Designing an antibody Fv against a bacterial ferredoxin

The target ferredoxin sequence: MAAKATILPENVSGRFSVNSECIDCDLCRQEAPANFTREKMKGYSYVSKQPANEAEQEQCEAALQTCPVDAIAKG

The starting antibody Fv: VH: QVQLQQPGTELVNPGASLKMSCKTSGYTFIKYVMHWVKQTPGQGLEWIGAIIIVIDRISYSQKFKGKATLTTDTSSSTAYMQLSSLTSEDSAVYYCARKYNMGMGYWGQGTSVTVSS VL: QIVLTQSPSSLAVSVGEKVTLSCKSSQSLLQPDFGRIYLAWYQQKSGRSPKLLLHWGSTRFSGVPDRFTGSGSGTDFTLTISSVKAEDLAVYYCQQSMELPPTFGGGTKLEIK

The two are predicted to dock like this:
């Protein structure tokens, strides 16, 4: 439910972020492993590093495209 | 090249069940949500439901709970929808559609279902 | 559930004319924390499946010509075709995914004179 979603607190500041609709499906961590990390106590993903180059940018874009609940935002 | 293949036409008797297929190719099946959509003449497009294949989580429109059942076979990269207790109101074109961002980016050609009355 | 109302229901224009199609939502489709618009537009030609044109309100899908543009925010949205071609004969649908169930507008039929 996009209207009630909030940005997860572990995200580092920057272009990409994960919100509270994340369902812990692991797809974003597979697409952009340098940029998304699992918060293992609460069981969701967050952005641990903003993309540092064009390859990581494309991987983060792919993660955004494939997220099944649209929990990844780009600012 | 992403492709979703559906059988073209199904003629079925009232009261029967029908299981239709959506055979996919050109992408990693488990990675993407599969939607199912009904289209009737003059009534437009209605979402039936979707499956998040990677975790086997299914959502149904309230209207289609008890009517439609969504399944997958990951070994053949195929999604299925079964419609039960068919009536003339179920006559429609049924699409499978793969998620792309917040929309439905790739569509099958549709299965035209006619329930004889 | 969110109702999408499209207008006009049909229209006919000449090749080269600018066309503006309206989609109005019963609830906001703008997610306030992310600034995202949960609206997509589809083109459906007779006898064919829908084809994604725009998503996130105004972002073109791959291969969609730049004469198709989307605008609007909140509840009022517009699909604009800057210079209509004969091949643009179709029904155009808007669709929201702000809330489950995703819903579609009733469509606008575009005819070419």
């Amino acid at each position: 439910m996009a209207a009630k979603a909030t940005i997860l607190p572990e995200n580092v500041s920057g272009r990409f972020s994960v919100n509270s609709e994340c369902i812990d499906c692991d797809l974003c961590r597979q697409e952009a492993p340098a940029n998304f990390t699992r918060e293992k106590m609460k069981g969701y993903s967050y952005v641990s590093k903003q993309p540092a180059n064009e390859a990581e940018q494309e991987q983060c874009e792919a993660a955004l495209q494939t997220c099944p609940v649209d929990a990844i935002a780009k600012g | 090249q992403v492709q979703l293949q559906q059988p073209g036409t199904e003629l079925v008797n009232p009261g029967a069940s029908l299981k239709m297929s959506c055979k996919t190719s050109g992408y990693t099946f488990i990675k993407y949500v599969m939607h199912w959509v009904k289209q009737t003449p003059g009534q437009g497009l209605e979402w039936i439901g979707a499956i998040i294949i990677v975790i086997d989580r299914i959502s149904y429109s309230q209207k289609f709970k008890g009517k439609a059942t969504l399944t997958t076979d990951t070994s053949s990269s195929t999604a299925y929808m079964q419609l039960s207790s068919l009536t003339s109101e179920d006559s429609a074109v049924y699409y499978c559609a793969r998620k792309y961002n917040m929309g439905m980016g790739y569509w099958g050609q549709g299965t035209s279902v006619t329930v004889s009355s | 559930q969110i109702v999408l109302t499209q207008s006009p229901s049909s229209l006919a224009v000449s090749v080269g004319e600018k066309v503006t199609l309206s989609c109005k939502s019963s609830q906001s489709l703008l997610q306030p924390d992310f600034g995202r618009i949960y609206l997509a537009w589809y083109q459906q030609k007779s006898g064919r499946s829908p084809k994604l044109l725009l998503h996130w309100g105004s972002t073109r899908f791959s291969g969609v010509p730049d004469r198709f543009t989307g605008s609007g925010s909140g509840t009022d949205f517009t699909l604009t075709i800057s210079s209509v071609k004969a091949e643009d004969l179709a029904v155009y649908y808007c669709q929201q995914s702000m809330e489950l169930p995703p819903t579609f507008g009733g469509g606008t039929k575009l005819e070419i004179k």

Residues are numbered sequentially along each chain. All structures and binding effects here come from computation, not from experiment.

At the start, the heavy chain covers target Ile23 and Cys25, helical Leu27 and Glu31, and the stretch from Gln65 to Asp70. The light chain meets the target's N-terminal segment, Asn19, Asp70, Ile72 and Ala73. Each candidate is made from the baseline, the best design so far, and compared with it.

Candidate 1. Problem: Heavy-chain Tyr100, in CDR-H3, rests against target Gln65. Is it correct to say that p.Tyr100Arg outperforms the baseline in predicted binding? Solution: No, it underperforms, and no reliable bound arrangement emerges. A flexible, charged side chain may be a poor substitute for a flat ring against this glutamine.

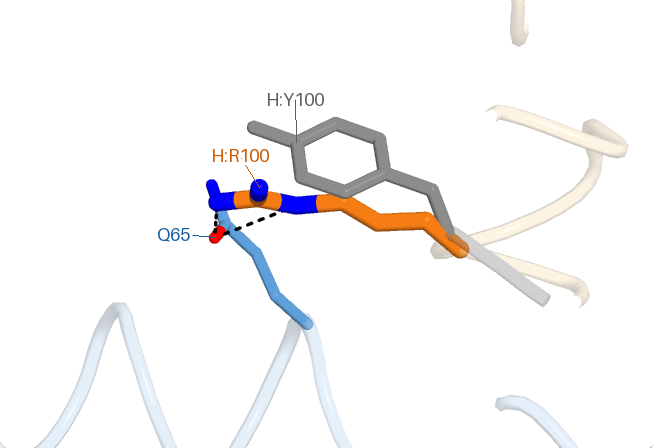
Heavy-chain p.Tyr100Arg beside target Gln65, with the old side chain gray, the new one orange and target residues blue. Here and below, any dashes link polar atoms that lie close in one sampled model; the text counts only contacts that most of the models share.

Candidate 2. Problem: Light-chain Phe34, in CDR-L1, contacts target Ala5, Ile7, Asn19 and Ala73. Suppose p.Phe34Leu were present: would predicted binding be poorer? Solution: No, about as good as before, so phenylalanine stays. Leucine keeps Ile7 and Asn19, while light-chain Arg36 gains a hydrogen bond to the target Asp70 backbone. A smaller hydrophobic group seems sufficient.

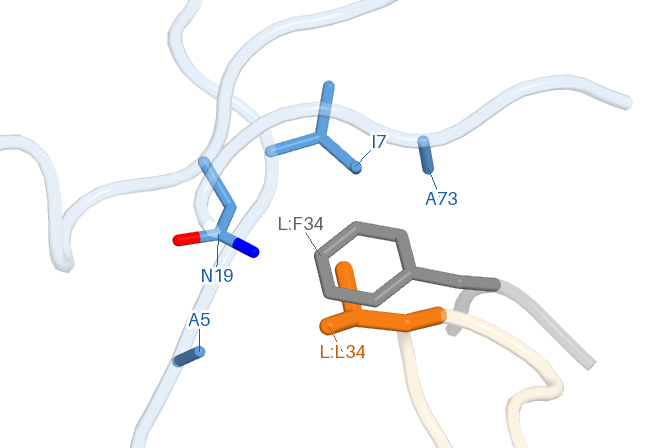
Light-chain p.Phe34Leu with target Ala5, Ile7, Asn19 and Ala73.

Candidate 3. Problem: Heavy-chain Tyr100 lies against target Gln65. After p.Tyr100Phe, is the antibody expected to bind more or less avidly? Solution: Apparently neither, and the baseline stands. Phenylalanine keeps the Gln65 contact, suggesting that the ring matters more than its hydroxyl.

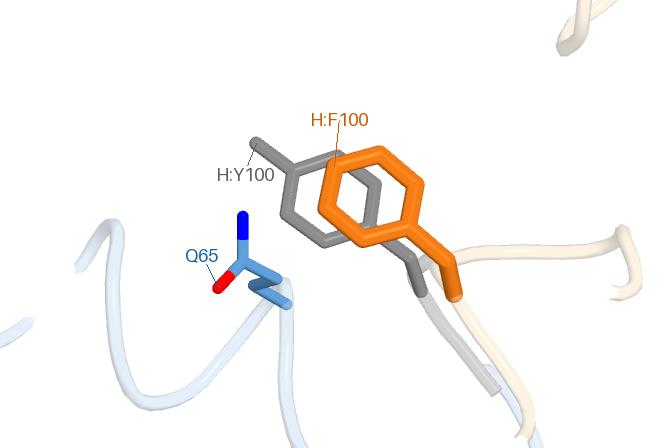
Heavy-chain p.Tyr100Phe beside target Gln65.

Candidate 4. Problem: Heavy-chain Ile55, in CDR-H2, packs against target Ile23 and Cys25. Is p.Ile55Arg predicted to be the better binder? Solution: No, predicted worse, with no dependable placement on the target. Although target Asp24 and Asp26 are nearby, the spot itself is nonpolar and probably ill suited to a long, charged group.

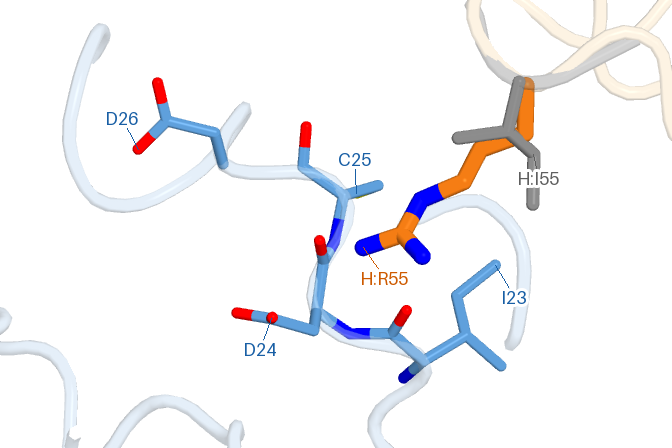
Heavy-chain p.Ile55Arg overlaid on the baseline's pose, with target Ile23, Asp24, Cys25 and Asp26.

Candidate 5. Problem: Heavy-chain Tyr32, in CDR-H1, touches target Thr66, while light-chain Leu100, in CDR-L3, has no lasting contact. Rank heavy-chain p.Tyr32His + light-chain p.Leu100Asp against the baseline: which is predicted to bind more strongly? Solution: The candidate appears stronger and becomes the baseline. Histidine keeps Thr66, aspartate grazes target Met1, and light-chain Arg36 loses target Ile72 and Ala73. These contacts do not explain the gain, and neither swap can be credited alone.

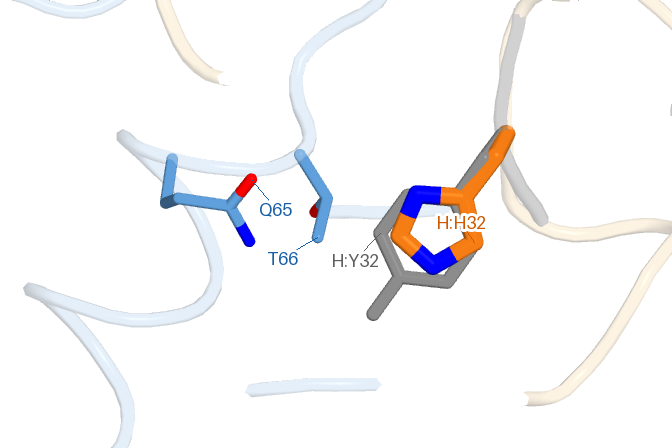
Heavy-chain p.Tyr32His with target Gln65 and Thr66.

Candidate 6. Problem: Heavy-chain Ile55 now leans on target Ile23. Is it correct to say that p.Ile55Phe outperforms the baseline in predicted binding? Solution: No, it underperforms, and its position on the target is uncertain. Hydrophobicity alone seems insufficient, perhaps because the ring is too bulky.

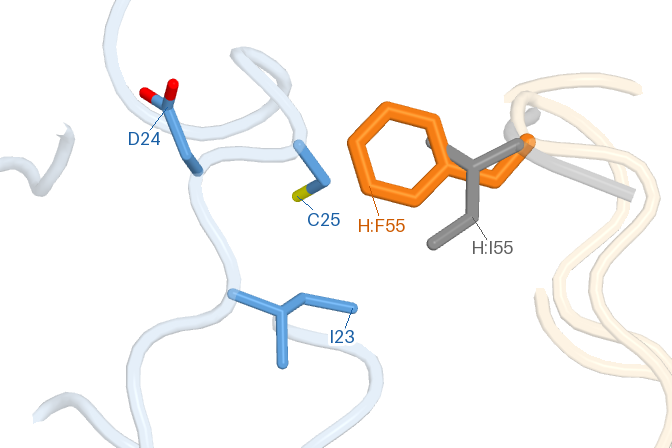
Heavy-chain p.Ile55Phe with target Ile23, Asp24 and Cys25.

Candidate 7. Problem: Light-chain Tyr38, in CDR-L1, contacts target Ala2. Suppose p.Tyr38Phe were present: would predicted binding be poorer? Solution: No, far better, and the swap is carried forward. Phenylalanine touches both Ala2 and target Asp70. Nearby, light-chain Pro32 gains target Ala3, and light-chain Asp33 meets target Ala5 and hydrogen-bonds to Asn19, while light-chain Gln31 loses its bond to the Ala2 backbone. Removing the hydroxyl may spare the cost of burying a polar group and let the loop settle differently.

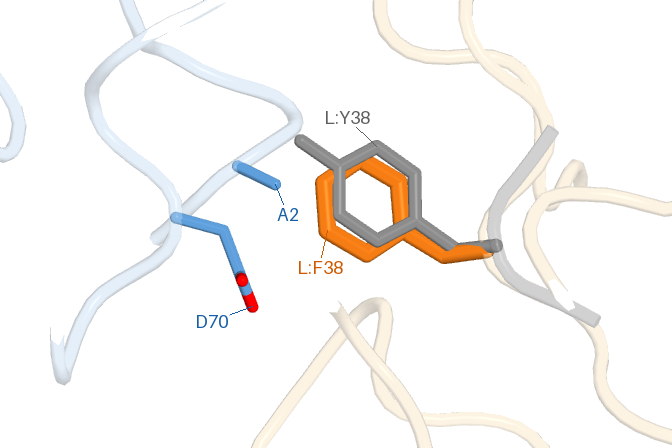
Light-chain p.Tyr38Phe with target Ala2 and Asp70.

Candidate 8. Problem: Light-chain Phe38 contacts target Ala2 and Asp70, and light-chain Asp100 rests on target Met1. After p.Phe38Tyr + p.Asp100Glu, is binding expected to be more or less avid? Solution: Less avid, it seems, so both are dropped. Tyrosine keeps only Ala2, and glutamate finds no steady partner. Light-chain Gln31 regains backbone hydrogen bonds, but the Pro32 and Asp33 contacts vanish. Candidate 7 points to the restored hydroxyl, though glutamate may contribute.

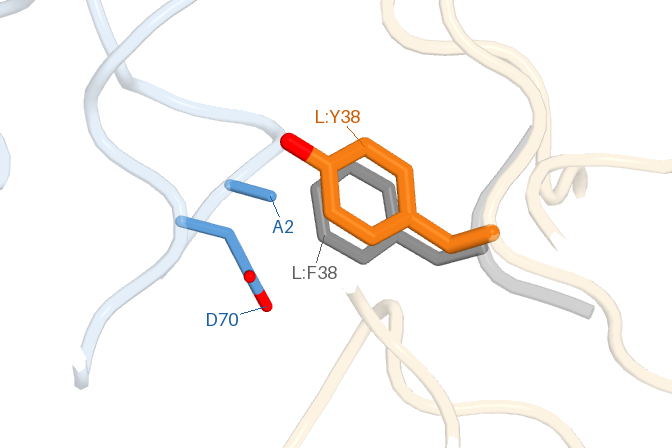
Light-chain p.Phe38Tyr with target Ala2 and Asp70.

Candidate 9. Problem: In this baseline, heavy-chain Ile55 touches target Cys25. Is p.Ile55Pro predicted to be the better binder? Solution: No, predicted worse. Proline reaches both Ile23 and Cys25, but heavy-chain Val54 loses target Leu27, and light-chain Asp33 loses its contacts. Despite some gains elsewhere, proline's constrained backbone may distort CDR-H2.

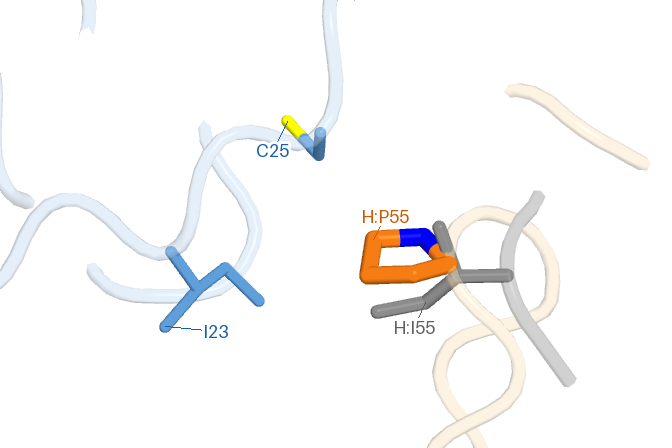
Heavy-chain p.Ile55Pro with target Ile23 and Cys25.

Candidate 10. Problem: Heavy-chain Lys99, in CDR-H3, hydrogen-bonds to the target Cys67 backbone, lies against Pro68 and forms a salt bridge with Asp70. Heavy-chain Tyr100 contacts target Gln65. Rank p.Lys99Met + p.Tyr100Phe against the baseline: which is predicted to bind more strongly? Solution: The baseline, by a wide margin; the candidate has no convincing bound structure. Since p.Tyr100Phe alone was neutral on an earlier baseline, suspicion falls on methionine, which lacks the amine needed for both polar interactions.

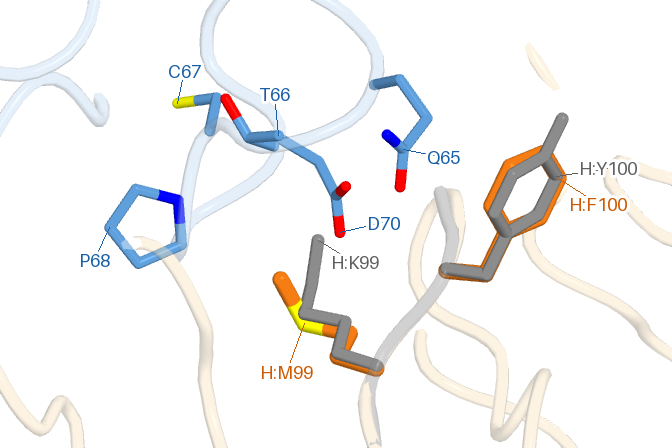
Heavy-chain p.Lys99Met + p.Tyr100Phe overlaid on the baseline's pose, with target Gln65 through Pro68 and Asp70.

Candidate 11. Problem: Heavy-chain Lys31, in CDR-H1, touches target Leu27 and forms a salt bridge with Glu31. Is it correct to say that p.Lys31Arg outperforms the baseline in predicted binding? Solution: No, performance is on par, and lysine stays. Arginine keeps both interactions and adds hydrogen bonds to target Gln30 and the Leu27 backbone. These may merely replace bonds to water.

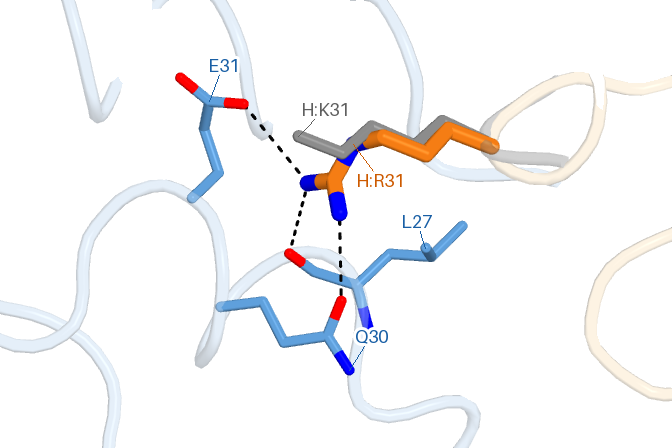
Heavy-chain p.Lys31Arg with target Leu27, Gln30 and Glu31.

Candidate 12. Problem: Heavy-chain Asn101, in CDR-H3, packs against target Gln65, and their backbones share a hydrogen bond. Suppose p.Asn101Tyr were present: would predicted binding be poorer? Solution: Yes, poorer. Tyrosine keeps those interactions, touches target Leu64 and hydrogen-bonds to Glu61. However, light-chain Asp33 loses its bond to target Asn19, and light-chain Phe34 leaves target Ser17. Accommodating the ring may shift the antibody at the light chain's expense.

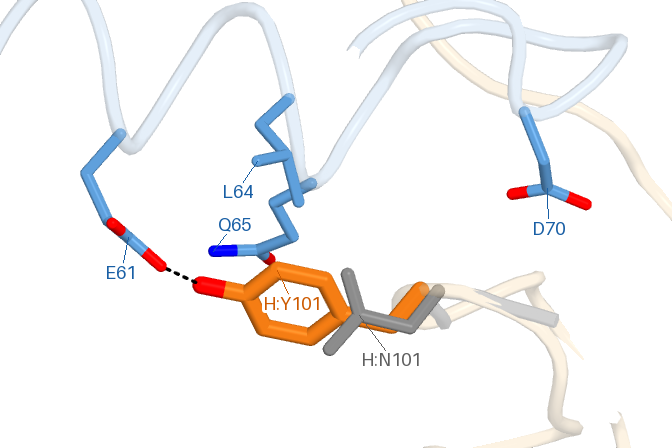
Heavy-chain p.Asn101Tyr with target Glu61, Leu64, Gln65 and Asp70.

Candidate 13. Problem: Heavy-chain Lys99 engages target Cys67, Pro68 and Asp70, while heavy-chain Asn101 holds target Gln65. After p.Lys99Arg + p.Asn101Phe, is binding expected to be more or less avid? Solution: Much less avid, it seems, with no trustworthy model of the complex. Arginine preserves the charge, but two larger side chains may crowd this stretch. Their separate effects are unresolved.

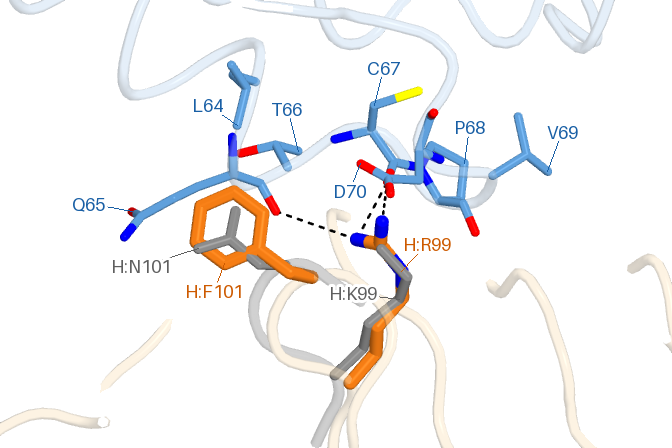
Heavy-chain p.Lys99Arg + p.Asn101Phe with target Leu64 through Asp70.

Candidate 14. Problem: Heavy-chain Arg57, in CDR-H2, only brushes target Ile23. Is p.Arg57Val predicted to be the better binder? Solution: No, predicted comparable, so arginine remains. Valine makes no consistent contact, suggesting that this peripheral position contributes little.

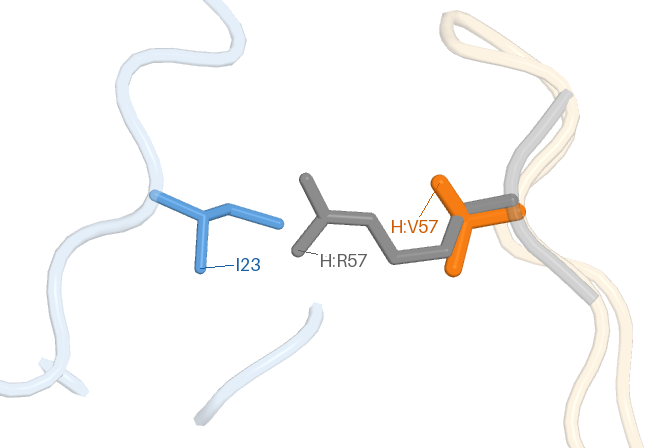
Heavy-chain p.Arg57Val near target Ile23.

Candidate 15. Problem: Heavy-chain Tyr100 still rests on target Gln65. Rank p.Tyr100Arg against the present baseline: which is predicted to bind more strongly? Solution: The baseline, by far. As in candidate 1, the variant cannot be placed with confidence, reinforcing the inference that Gln65 suits an aromatic neighbor.

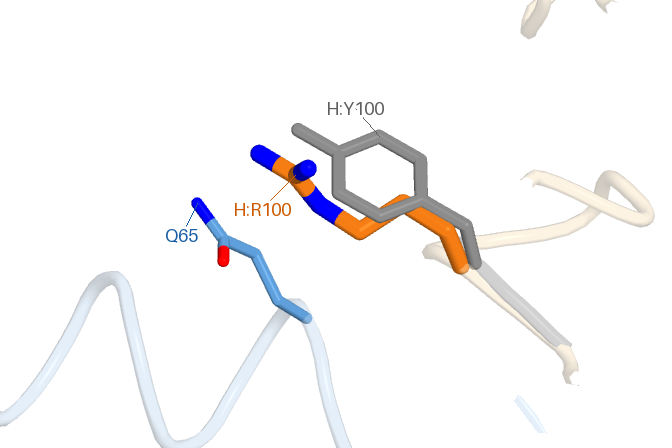
Heavy-chain p.Tyr100Arg beside target Gln65.

Candidate 16. Problem: Heavy-chain Arg98, at the base of CDR-H3, just grazes target Gln65. Is it correct to say that p.Arg98Pro outperforms the baseline in predicted binding? Solution: No, it underperforms greatly. Proline has no stable target contact. Heavy-chain His32 loses target Thr66, light-chain Asp33 loses target Ala5, and light-chain Arg36 loses its bond to the target Asp70 backbone. Such scattered losses suggest that proline disrupts a loop supporting the wider interface.

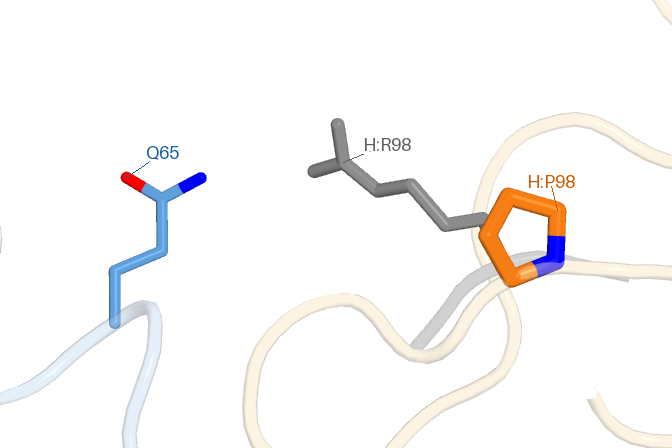
Heavy-chain p.Arg98Pro near target Gln65.

Candidate 17. Problem: Heavy-chain Met102, in CDR-H3, makes slight contact with target Asp70. Suppose p.Met102Asn were present: would predicted binding be poorer? Solution: No, better, and this becomes the baseline. Asparagine also only skims Asp70. Heavy-chain Arg57 settles against target Ile23, light-chain Gln31 bonds to the target Ala2 backbone, and light-chain Phe34 trades target Ser17 for Ala5, while light-chain Asp33 loses its contacts. A small polar residue may suit the acidic surroundings, but the contacts offer no clear explanation.

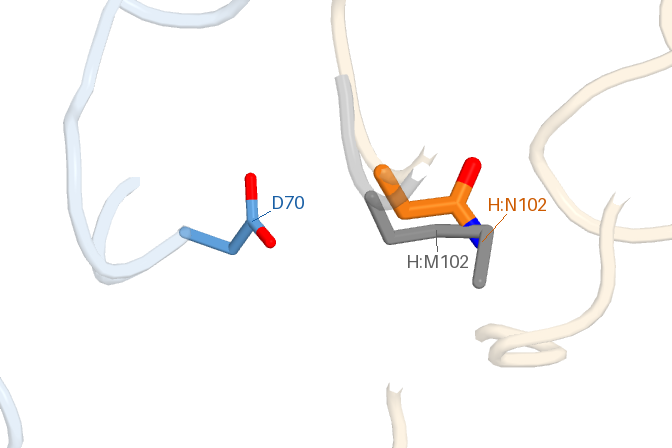
Heavy-chain p.Met102Asn near target Asp70.

Candidate 18. Problem: Heavy-chain Asn101 still packs against target Gln65 and shares a backbone hydrogen bond with it. After p.Asn101Ser, is binding expected to be more or less avid? Solution: Less avid, it seems, so asparagine stays. Serine keeps the bond but loses the packing. With tyrosine also disfavored, an intermediate size appears to fit best.

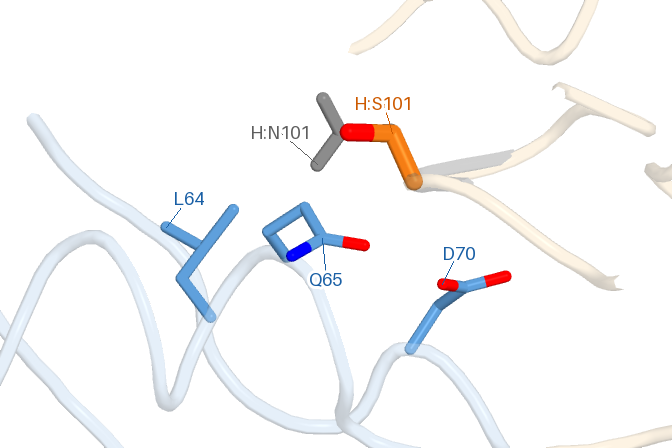
Heavy-chain p.Asn101Ser with target Leu64, Gln65 and Asp70.

The best design overall is candidate 17, carrying heavy-chain p.Tyr32His + p.Met102Asn and light-chain p.Tyr38Phe + p.Leu100Asp. It is predicted to bind far better than the start, with a confidently modelled interface.

Its sequence: VH: QVQLQQPGTELVNPGASLKMSCKTSGYTFIKHVMHWVKQTPGQGLEWIGAIIIVIDRISYSQKFKGKATLTTDTSSSTAYMQLSSLTSEDSAVYYCARKYNNGMGYWGQGTSVTVSS VL: QIVLTQSPSSLAVSVGEKVTLSCKSSQSLLQPDFGRIFLAWYQQKSGRSPKLLLHWGSTRFSGVPDRFTGSGSGTDFTLTISSVKAEDLAVYYCQQSMEDPPTFGGGTKLEIK

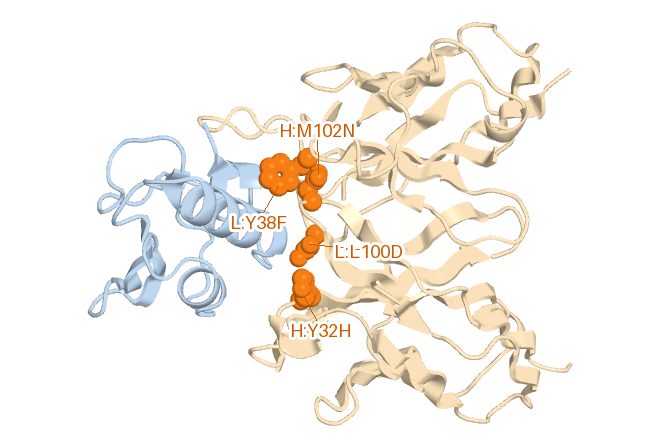
The final complex, with the target pale blue, the binder pale orange and side chains that differ from the start as orange spheres.

Against target Gln65 to Asp70, the predictions favor heavy-chain Lys99 for its salt bridge and backbone hydrogen bond, an aromatic ring at 100, and asparagine at 101 and 102. Beside target Ile23 and Cys25, they favor a compact, branched hydrophobe, heavy-chain Ile55. At target Ala2 and Asp70, they strongly favor a ring without a hydroxyl, light-chain Phe38. Heavy-chain His32 and light-chain Asp100 are supported only as a pair.

The modelled interface tolerates lysine or arginine at heavy-chain 31, arginine or valine at heavy-chain 57, and phenylalanine or leucine at light-chain 34. The predictions disfavor heavy-chain proline at 55 or 98, arginine at 55 or 100, phenylalanine at 55, larger or smaller residues at 101, and both combinations that replace Lys99. Overall, they favor side chains that fit without disturbing neighboring loops over those that simply add contacts.